Nanobody variants against a Bacillota sugar ABC transporter permease

The starting design was a 124-residue nanobody modelled against strands and an adjoining loop of a Bacillota sugar ABC transporter permease, possibly a single domain of it. All structures and effects on binding were computed, not measured.

Target: MEACTKGTVISTNRLWWLKINKKPIRTHLLDGADFPTVITVQYSVSGVNYKKRKFIGVGTSCPKEGEELSVFYLMDNPKKARIKL

Starting nanobody: EVQLLESGGGEVQPGGSLRLSCAASGFTFDDELMSWYRQAPGKQREWVSYIFDEENTGYAESVKGRFTISRDNAKNTLYLQMSSLRAEDTAVYYCAKVDFKRNAEYMDEGVDVWGQGTLVTVKP

Here is the predicted structure of the unmutated complex.
Amino acid sequence: MEACTKGTVISTNRLWWLKINKKPIRTHLLDGADFPTVITVQYSVSGVNYKKRKFIGVGTSCPKEGEELSVFYLMDNPKKARIKL
Amino acid sequence: EVQLLESGGGEVQPGGSLRLSCAASGFTFDDELMSWYRQAPGKQREWVSYIFDEENTGYAESVKGRFTISRDNAKNTLYLQMSSLRAEDTAVYYCAKVDFKRNAEYMDEGVDVWGQGTLVTVKP
Repeated sequence: MEACTKGTVISTNRLWWLKINKKPIRTHLLDGADFPTVITVQYSVSGVNYKKRKFIGVGTSCPKEGEELSVFYLMDNPKKARIKL
Repeated sequence: EVQLLESGGGEVQPGGSLRLSCAASGFTFDDELMSWYRQAPGKQREWVSYIFDEENTGYAESVKGRFTISRDNAKNTLYLQMSSLRAEDTAVYYCAKVDFKRNAEYMDEGVDVWGQGTLVTVKP
């Protein structure tokens, strides 16, 4: 059974090493569109803090640090969660 | 302490198949970006594949369509299914846990922990 809480993006990490596998495109047009990003979201359940990571693929808008997102977690195992963008 | 232990390497004829395994311990496996790299004799280590989850995988062009990365989070194990093997696939294959917090310019600079490697030899 899932429950929902709000989580906060505490970090975003672009996978810069994928940049080497593609030829560079012109500057401003590369701002995340060609490289995947991993975000880390912190949320609390019953006073306990949890973190969950989500992969943001190329071509998907990436949330910024500090942004709040919905986190759906298993009530009997809050480590098991999914993040809704 | 994070540990990655590869297995499944060996000799195979061209066109053959092998399945590599990587047993992981010492960290929460489910949320980590995992990768395979390989190093052929006399060459720099190169990226082969990554996996975050079943929907988020990627492959080097040289192995697309022939290699499949997967993971079993219940067993803390990363896999690489290799098929249609060729001589150019001969290399030591490394399991890697990616540290996506690093500001890396080169693929191997983003790796947190390397396994010891398992040798794959494709005989002529």

Numbering was sequential along each chain. In CDR1, Asp30, Asp31 and Glu32 formed salt bridges with target Lys80, Lys52 and Arg53, respectively. CDR2 lay against target Leu18 and Arg53 through Phe55, while CDR3 covered target Trp17 and a patch around Val38.

The first variant combined Y50R and F52V. Tyr50 had rested on target Leu18 and Phe55, and Phe52 on target Arg53, Lys54 and Phe55. The calculation disfavored the pair. No reliable pose emerged, though losing two aromatic rings plausibly cost packing.

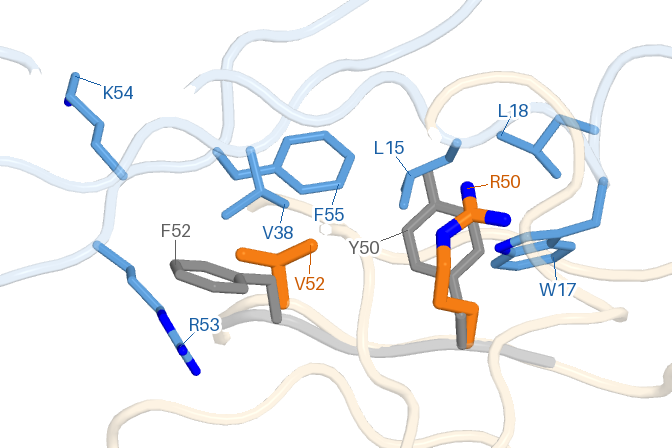
Y50R and F52V overlaid on the earlier pose near target Leu18 and Phe55, with old side chains gray, new ones orange and target residues blue. These views use one predicted model apiece and draw its polar contacts as dashes; the description keeps to bonds found in a majority of the models.

F52V alone removed just the ring lying along target Arg53 through Phe55. It was predicted to weaken binding. The pose was again uncertain, but valine was probably too short to cover this strand.

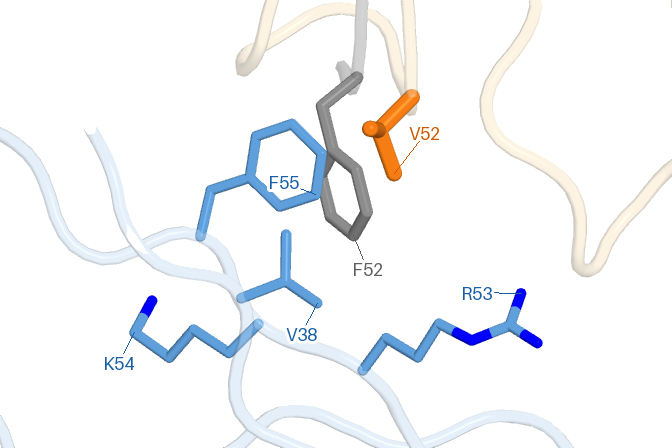
F52V near target Val38, Arg53, Lys54 and Phe55.

V98Y and F100I changed one residue touching target Trp17 and another touching target Asn13, Leu15, Val38 and Arg53. The calculation favored this variant, making it the best design so far. Both positions kept their partners, while binder Tyr50 left target Phe55. Tyrosine may have covered more tryptophan surface, or isoleucine fitted better; neither was tested alone.

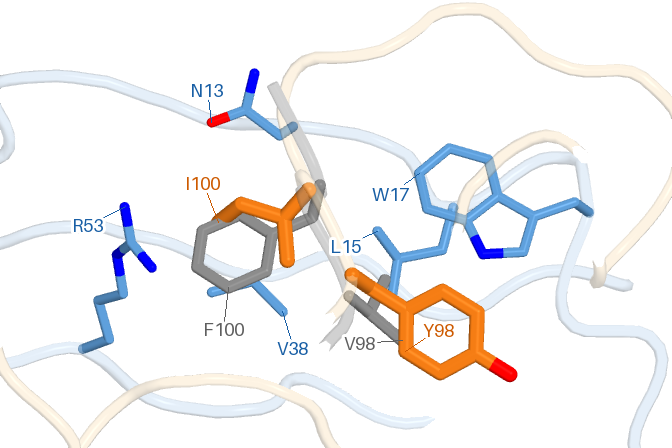
V98Y and F100I near target Leu15, Trp17 and Val38.

On that background came D31G and D99P. Asp31 had paired with target Lys52 and hydrogen-bonded to target Arg53, while Asp99 grazed target Trp17. Predicted binding weakened sharply, with no dependable pose. Glycine's flexibility or proline's rigidity could have disturbed the loops.

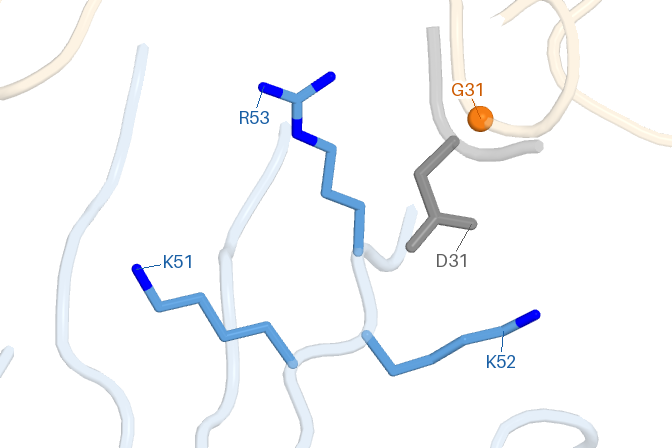
D31G near target Lys51, Lys52 and Arg53.

E105Y and M107P replaced a glutamate skimming target Trp16, Trp17 and Lys19 and a methionine against target Trp17 and Leu18. Predicted binding was about unchanged, and neither was kept. Tyr105 met target Trp16, but Pro107 lost target Leu18, so gains and losses may have cancelled.

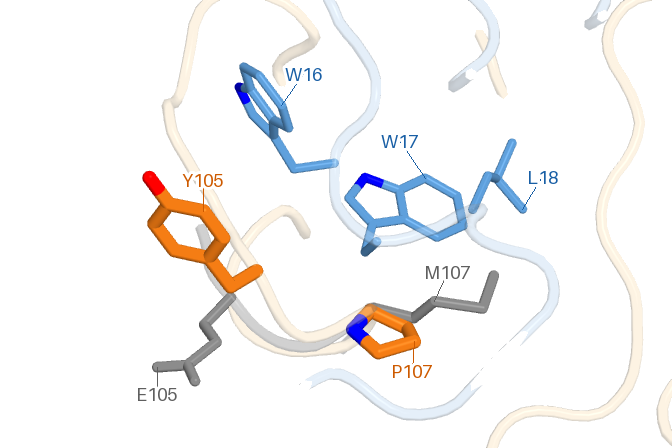
E105Y and M107P near target Trp16, Trp17 and Leu18.

G58N and Y106R altered a glycine without stable target contact and a tyrosine brushing target Trp17. The pair was predicted to strengthen binding and was carried forward. Neither position gained contacts, and binder Tyr50 lost one with target Ile20, leaving the improvement unexplained.

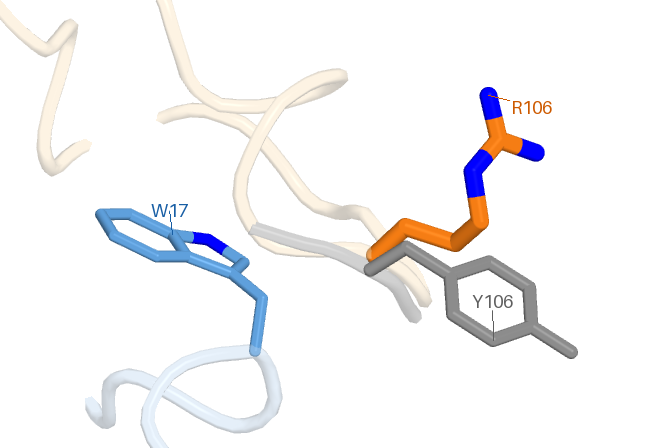
Y106R near target Trp17.

G110A added a methyl group where glycine had scarcely reached target Trp17. Favored by the calculation, it joined the best design so far. Binder Ala110 and Met107 both gained packing against that tryptophan, suggesting that the methyl filled a small gap beside the ring.

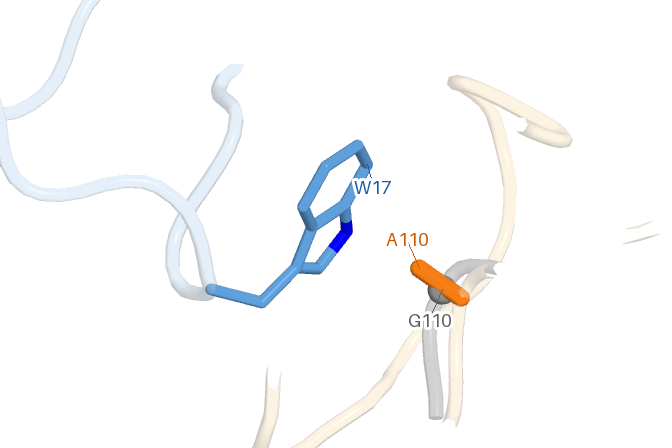
G110A near target Trp17.

F52M and K101T replaced the ring spanning target Val38 and Arg53 through Phe55, and a lysine near the like-charged target Arg53. The calculation strongly disfavored them. Met52 held only target Val38 and Phe55, Thr101 grazed target Asn13, and binder Asp31 lost its backbone hydrogen bond to target Arg53. New contacts with target Lys19 and Asn21 apparently could not compensate.

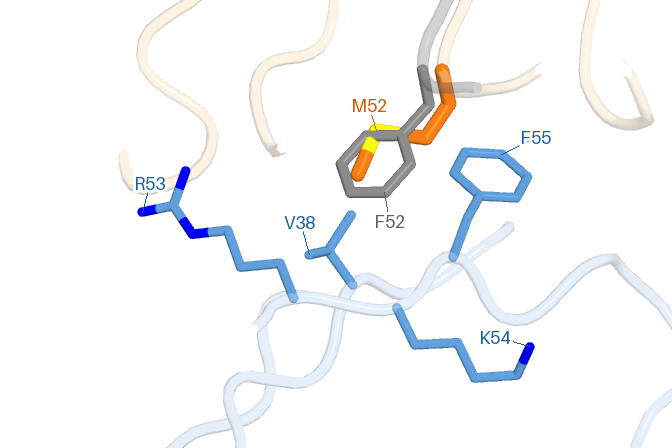
F52M near target Val38, Arg53 and Phe55.

L33F enlarged a residue resting on target Trp17. Predicted binding weakened. Phe33 instead met target Leu15, Leu18 and Phe55, and binder Arg102 lost its backbone hydrogen bond to target Trp17. Holding the tryptophan seemed to matter more than adding hydrophobic contact elsewhere.

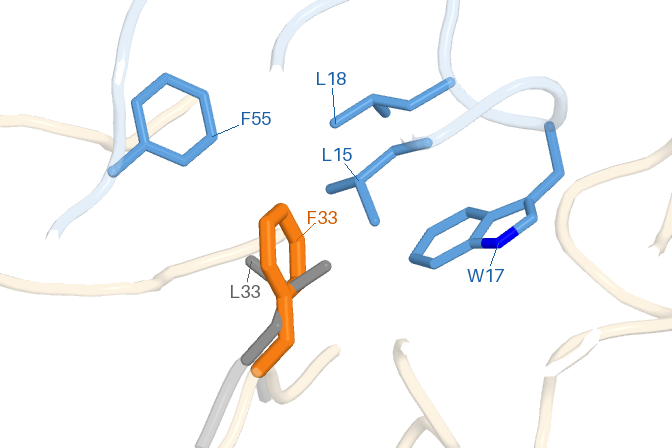
L33F near target Leu15, Trp17, Leu18 and Phe55.

D31P and Y98R changed the aspartate engaging target Lys52 and Arg53 and the tyrosine against target Trp17. Binding was predicted to be much weaker, and no pose was trustworthy. Proline lacks a backbone amide hydrogen and arginine replaced an aromatic ring, so either could have contributed.

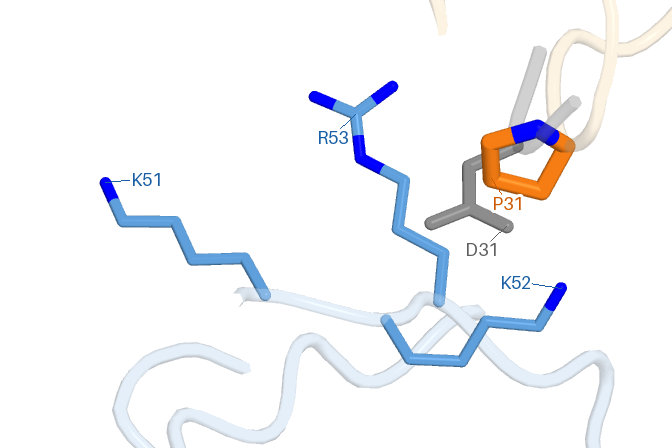
D31P near target Lys51, Lys52 and Arg53.

E105Y was then tried alone, at a position only marginally touching target Trp17. The calculation showed no clear preference, and the mutation was not kept. Tyrosine stayed as peripheral as glutamate.

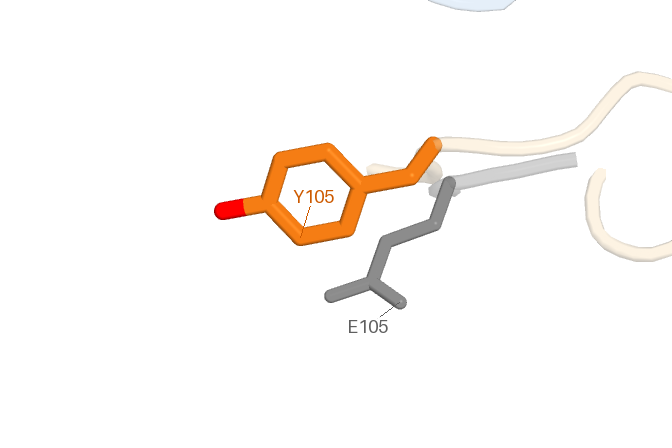
E105Y, with no target residue close enough to draw.

E105F put phenylalanine in place of the same glutamate at the fringe of target Trp17. Predicted binding held level, and Glu105 stayed. This ring also made little contact, suggesting a tolerant position outside the interface core.

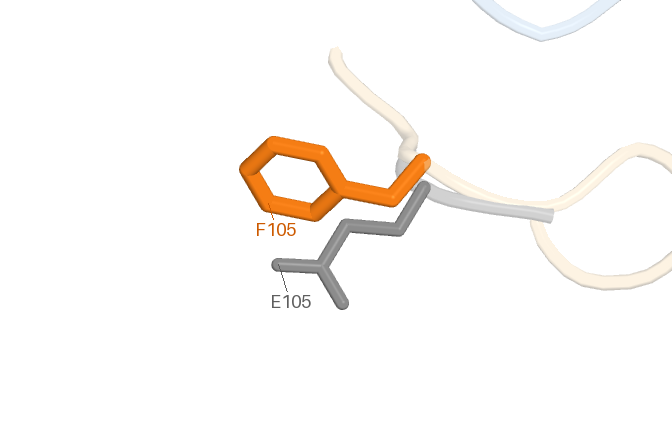
E105F, with no target residue within drawing range.

K101D and A104S reversed the charge near target Arg53 and added a hydroxyl to an alanine against target Trp17. The calculation disfavored the variant. Asp101 gained a salt bridge to target Arg53 and a hydrogen bond to target Asn13, and Ser104 kept its contact, but binder Ile100 lost target Leu15. That loss, or the cost of burying polar groups, may have outweighed the new bonds.

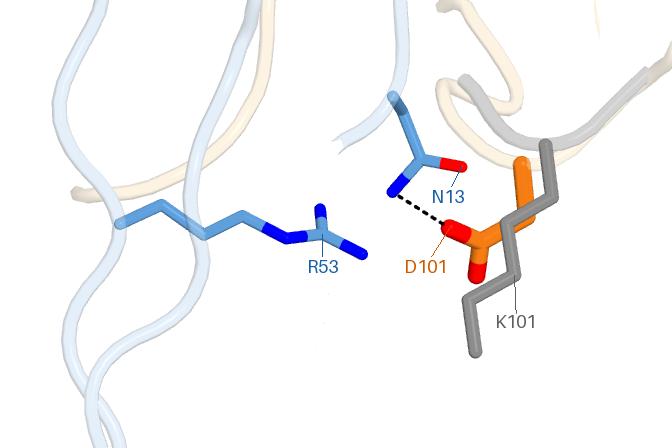
K101D near target Asn13 and Arg53.

F52R and Y98F changed the rings lying on the target's Arg53 strand and Trp17, respectively. Predicted binding fell steeply. Phe98 kept its partner, but Arg52 retained only target Phe55, and binder Asp31 lost its backbone hydrogen bond. A positive charge beside target Arg53 and Lys54 seemed the likelier cause, though it was not isolated.

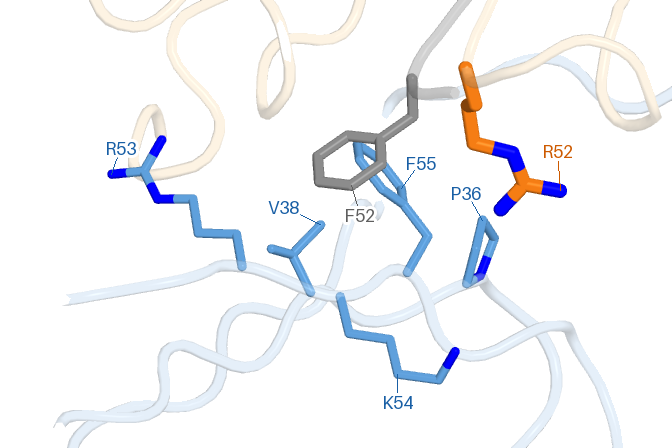
F52R near target Val38, Arg53, Lys54 and Phe55.

Y50I and K101L replaced the tyrosine on target Leu18 and the lysine near target Arg53. The pair was heavily disfavored by the calculation. Ile50 still touched target Leu18, and Leu101 hardly reached target Asn13. Binder Asp31, Phe52 and Ile100 each lost an interaction, suggesting a general loosening.

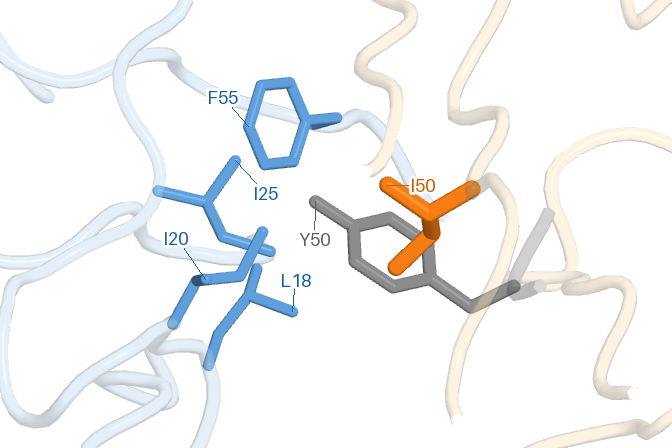
Y50I near target Leu18, Ile20 and Phe55.

Y50E exchanged the same tyrosine on target Leu18 for an acid. It was predicted to weaken binding. The contact persisted, but a carboxylate probably suited this nonpolar surface less than a ring did.

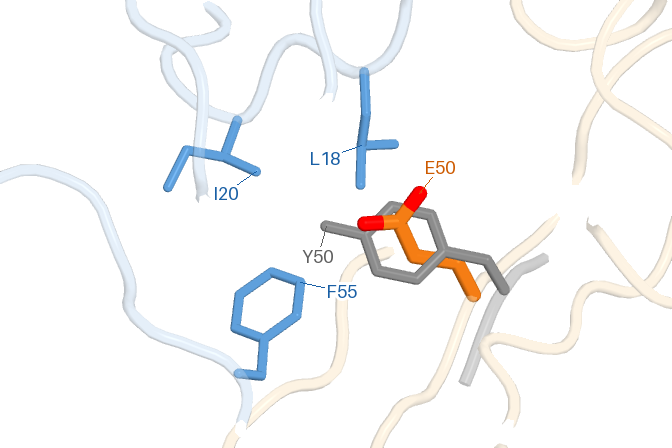
Y50E near target Leu18, Ile20 and Phe55.

D31W and E32Y replaced the acids paired with target Lys52 and Arg53. Predicted binding was essentially unchanged, and neither was adopted. Trp31 lay against target Lys51 and Arg53 and kept the backbone hydrogen bond, while Tyr32 only brushed target Arg53. Binder Asp30 took over the bridge to target Lys52, perhaps offsetting the lost charges.

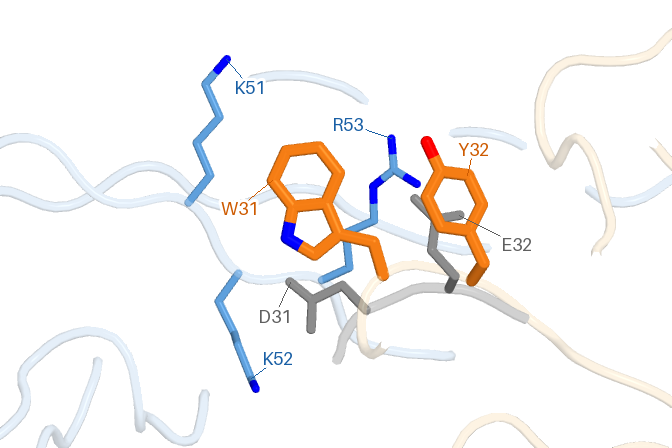
D31W and E32Y near target Lys51, Lys52 and Arg53.

L33I and M107P altered two residues on target Trp17, the methionine also touching target Leu18. The calculation disfavored them. Ile33 shifted to target Phe55, Pro107 kept only target Trp17, binder Phe52 left target Val38, and binder Asp31 lost its backbone hydrogen bond. As with L33F, reduced cover of the tryptophan may have contributed.

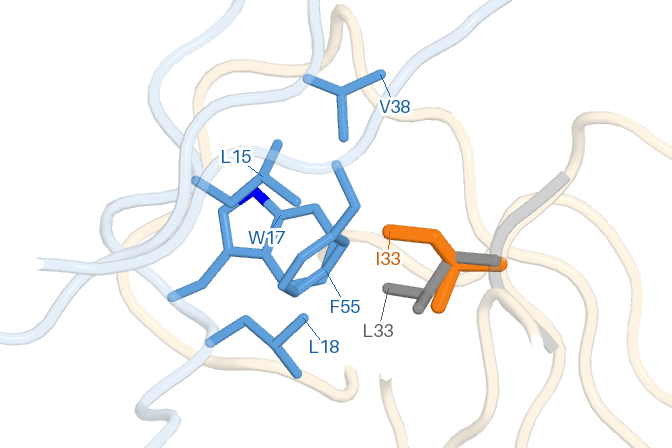
L33I near target Trp17, Leu18 and Phe55.

The best design overall carried G58N, V98Y, F100I, Y106R and G110A. It was predicted to bind far better than the start, with moderate confidence in the modelled interface.

Final nanobody: EVQLLESGGGEVQPGGSLRLSCAASGFTFDDELMSWYRQAPGKQREWVSYIFDEENTNYAESVKGRFTISRDNAKNTLYLQMSSLRAEDTAVYYCAKYDIKRNAERMDEAVDVWGQGTLVTVKP

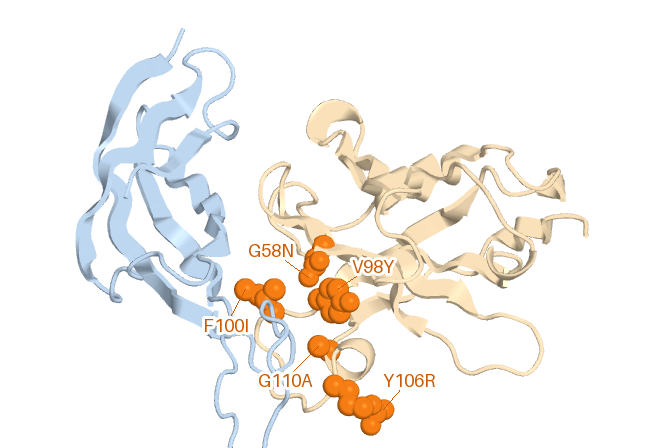
The final complex, with the target pale blue, the binder pale orange and side chains differing from the start as orange spheres.

Taken together, the predictions favored enclosing target Trp17 with aromatic and aliphatic side chains: binder Leu33, Tyr98 and Met107, plus the small Ala104 and Ala110. They also favored binder Ile100 against target Leu15 and Val38, and aromatic rings at binder positions 50 and 52, over target Leu18 and the Arg53 strand. At binder position 31, the backbone hydrogen bond to target Arg53 appeared more important than the acid itself, while position 105 tolerated aromatic rings without benefit.

The calculations argued against shrinking or charging binder positions 50 and 52, replacing Leu33, or placing glycine or proline at 31, although several of these changes were seen only in pairs. Variants removing the like charge at binder Lys101 were all disfavored, but each carried a second mutation, so that position remained unresolved.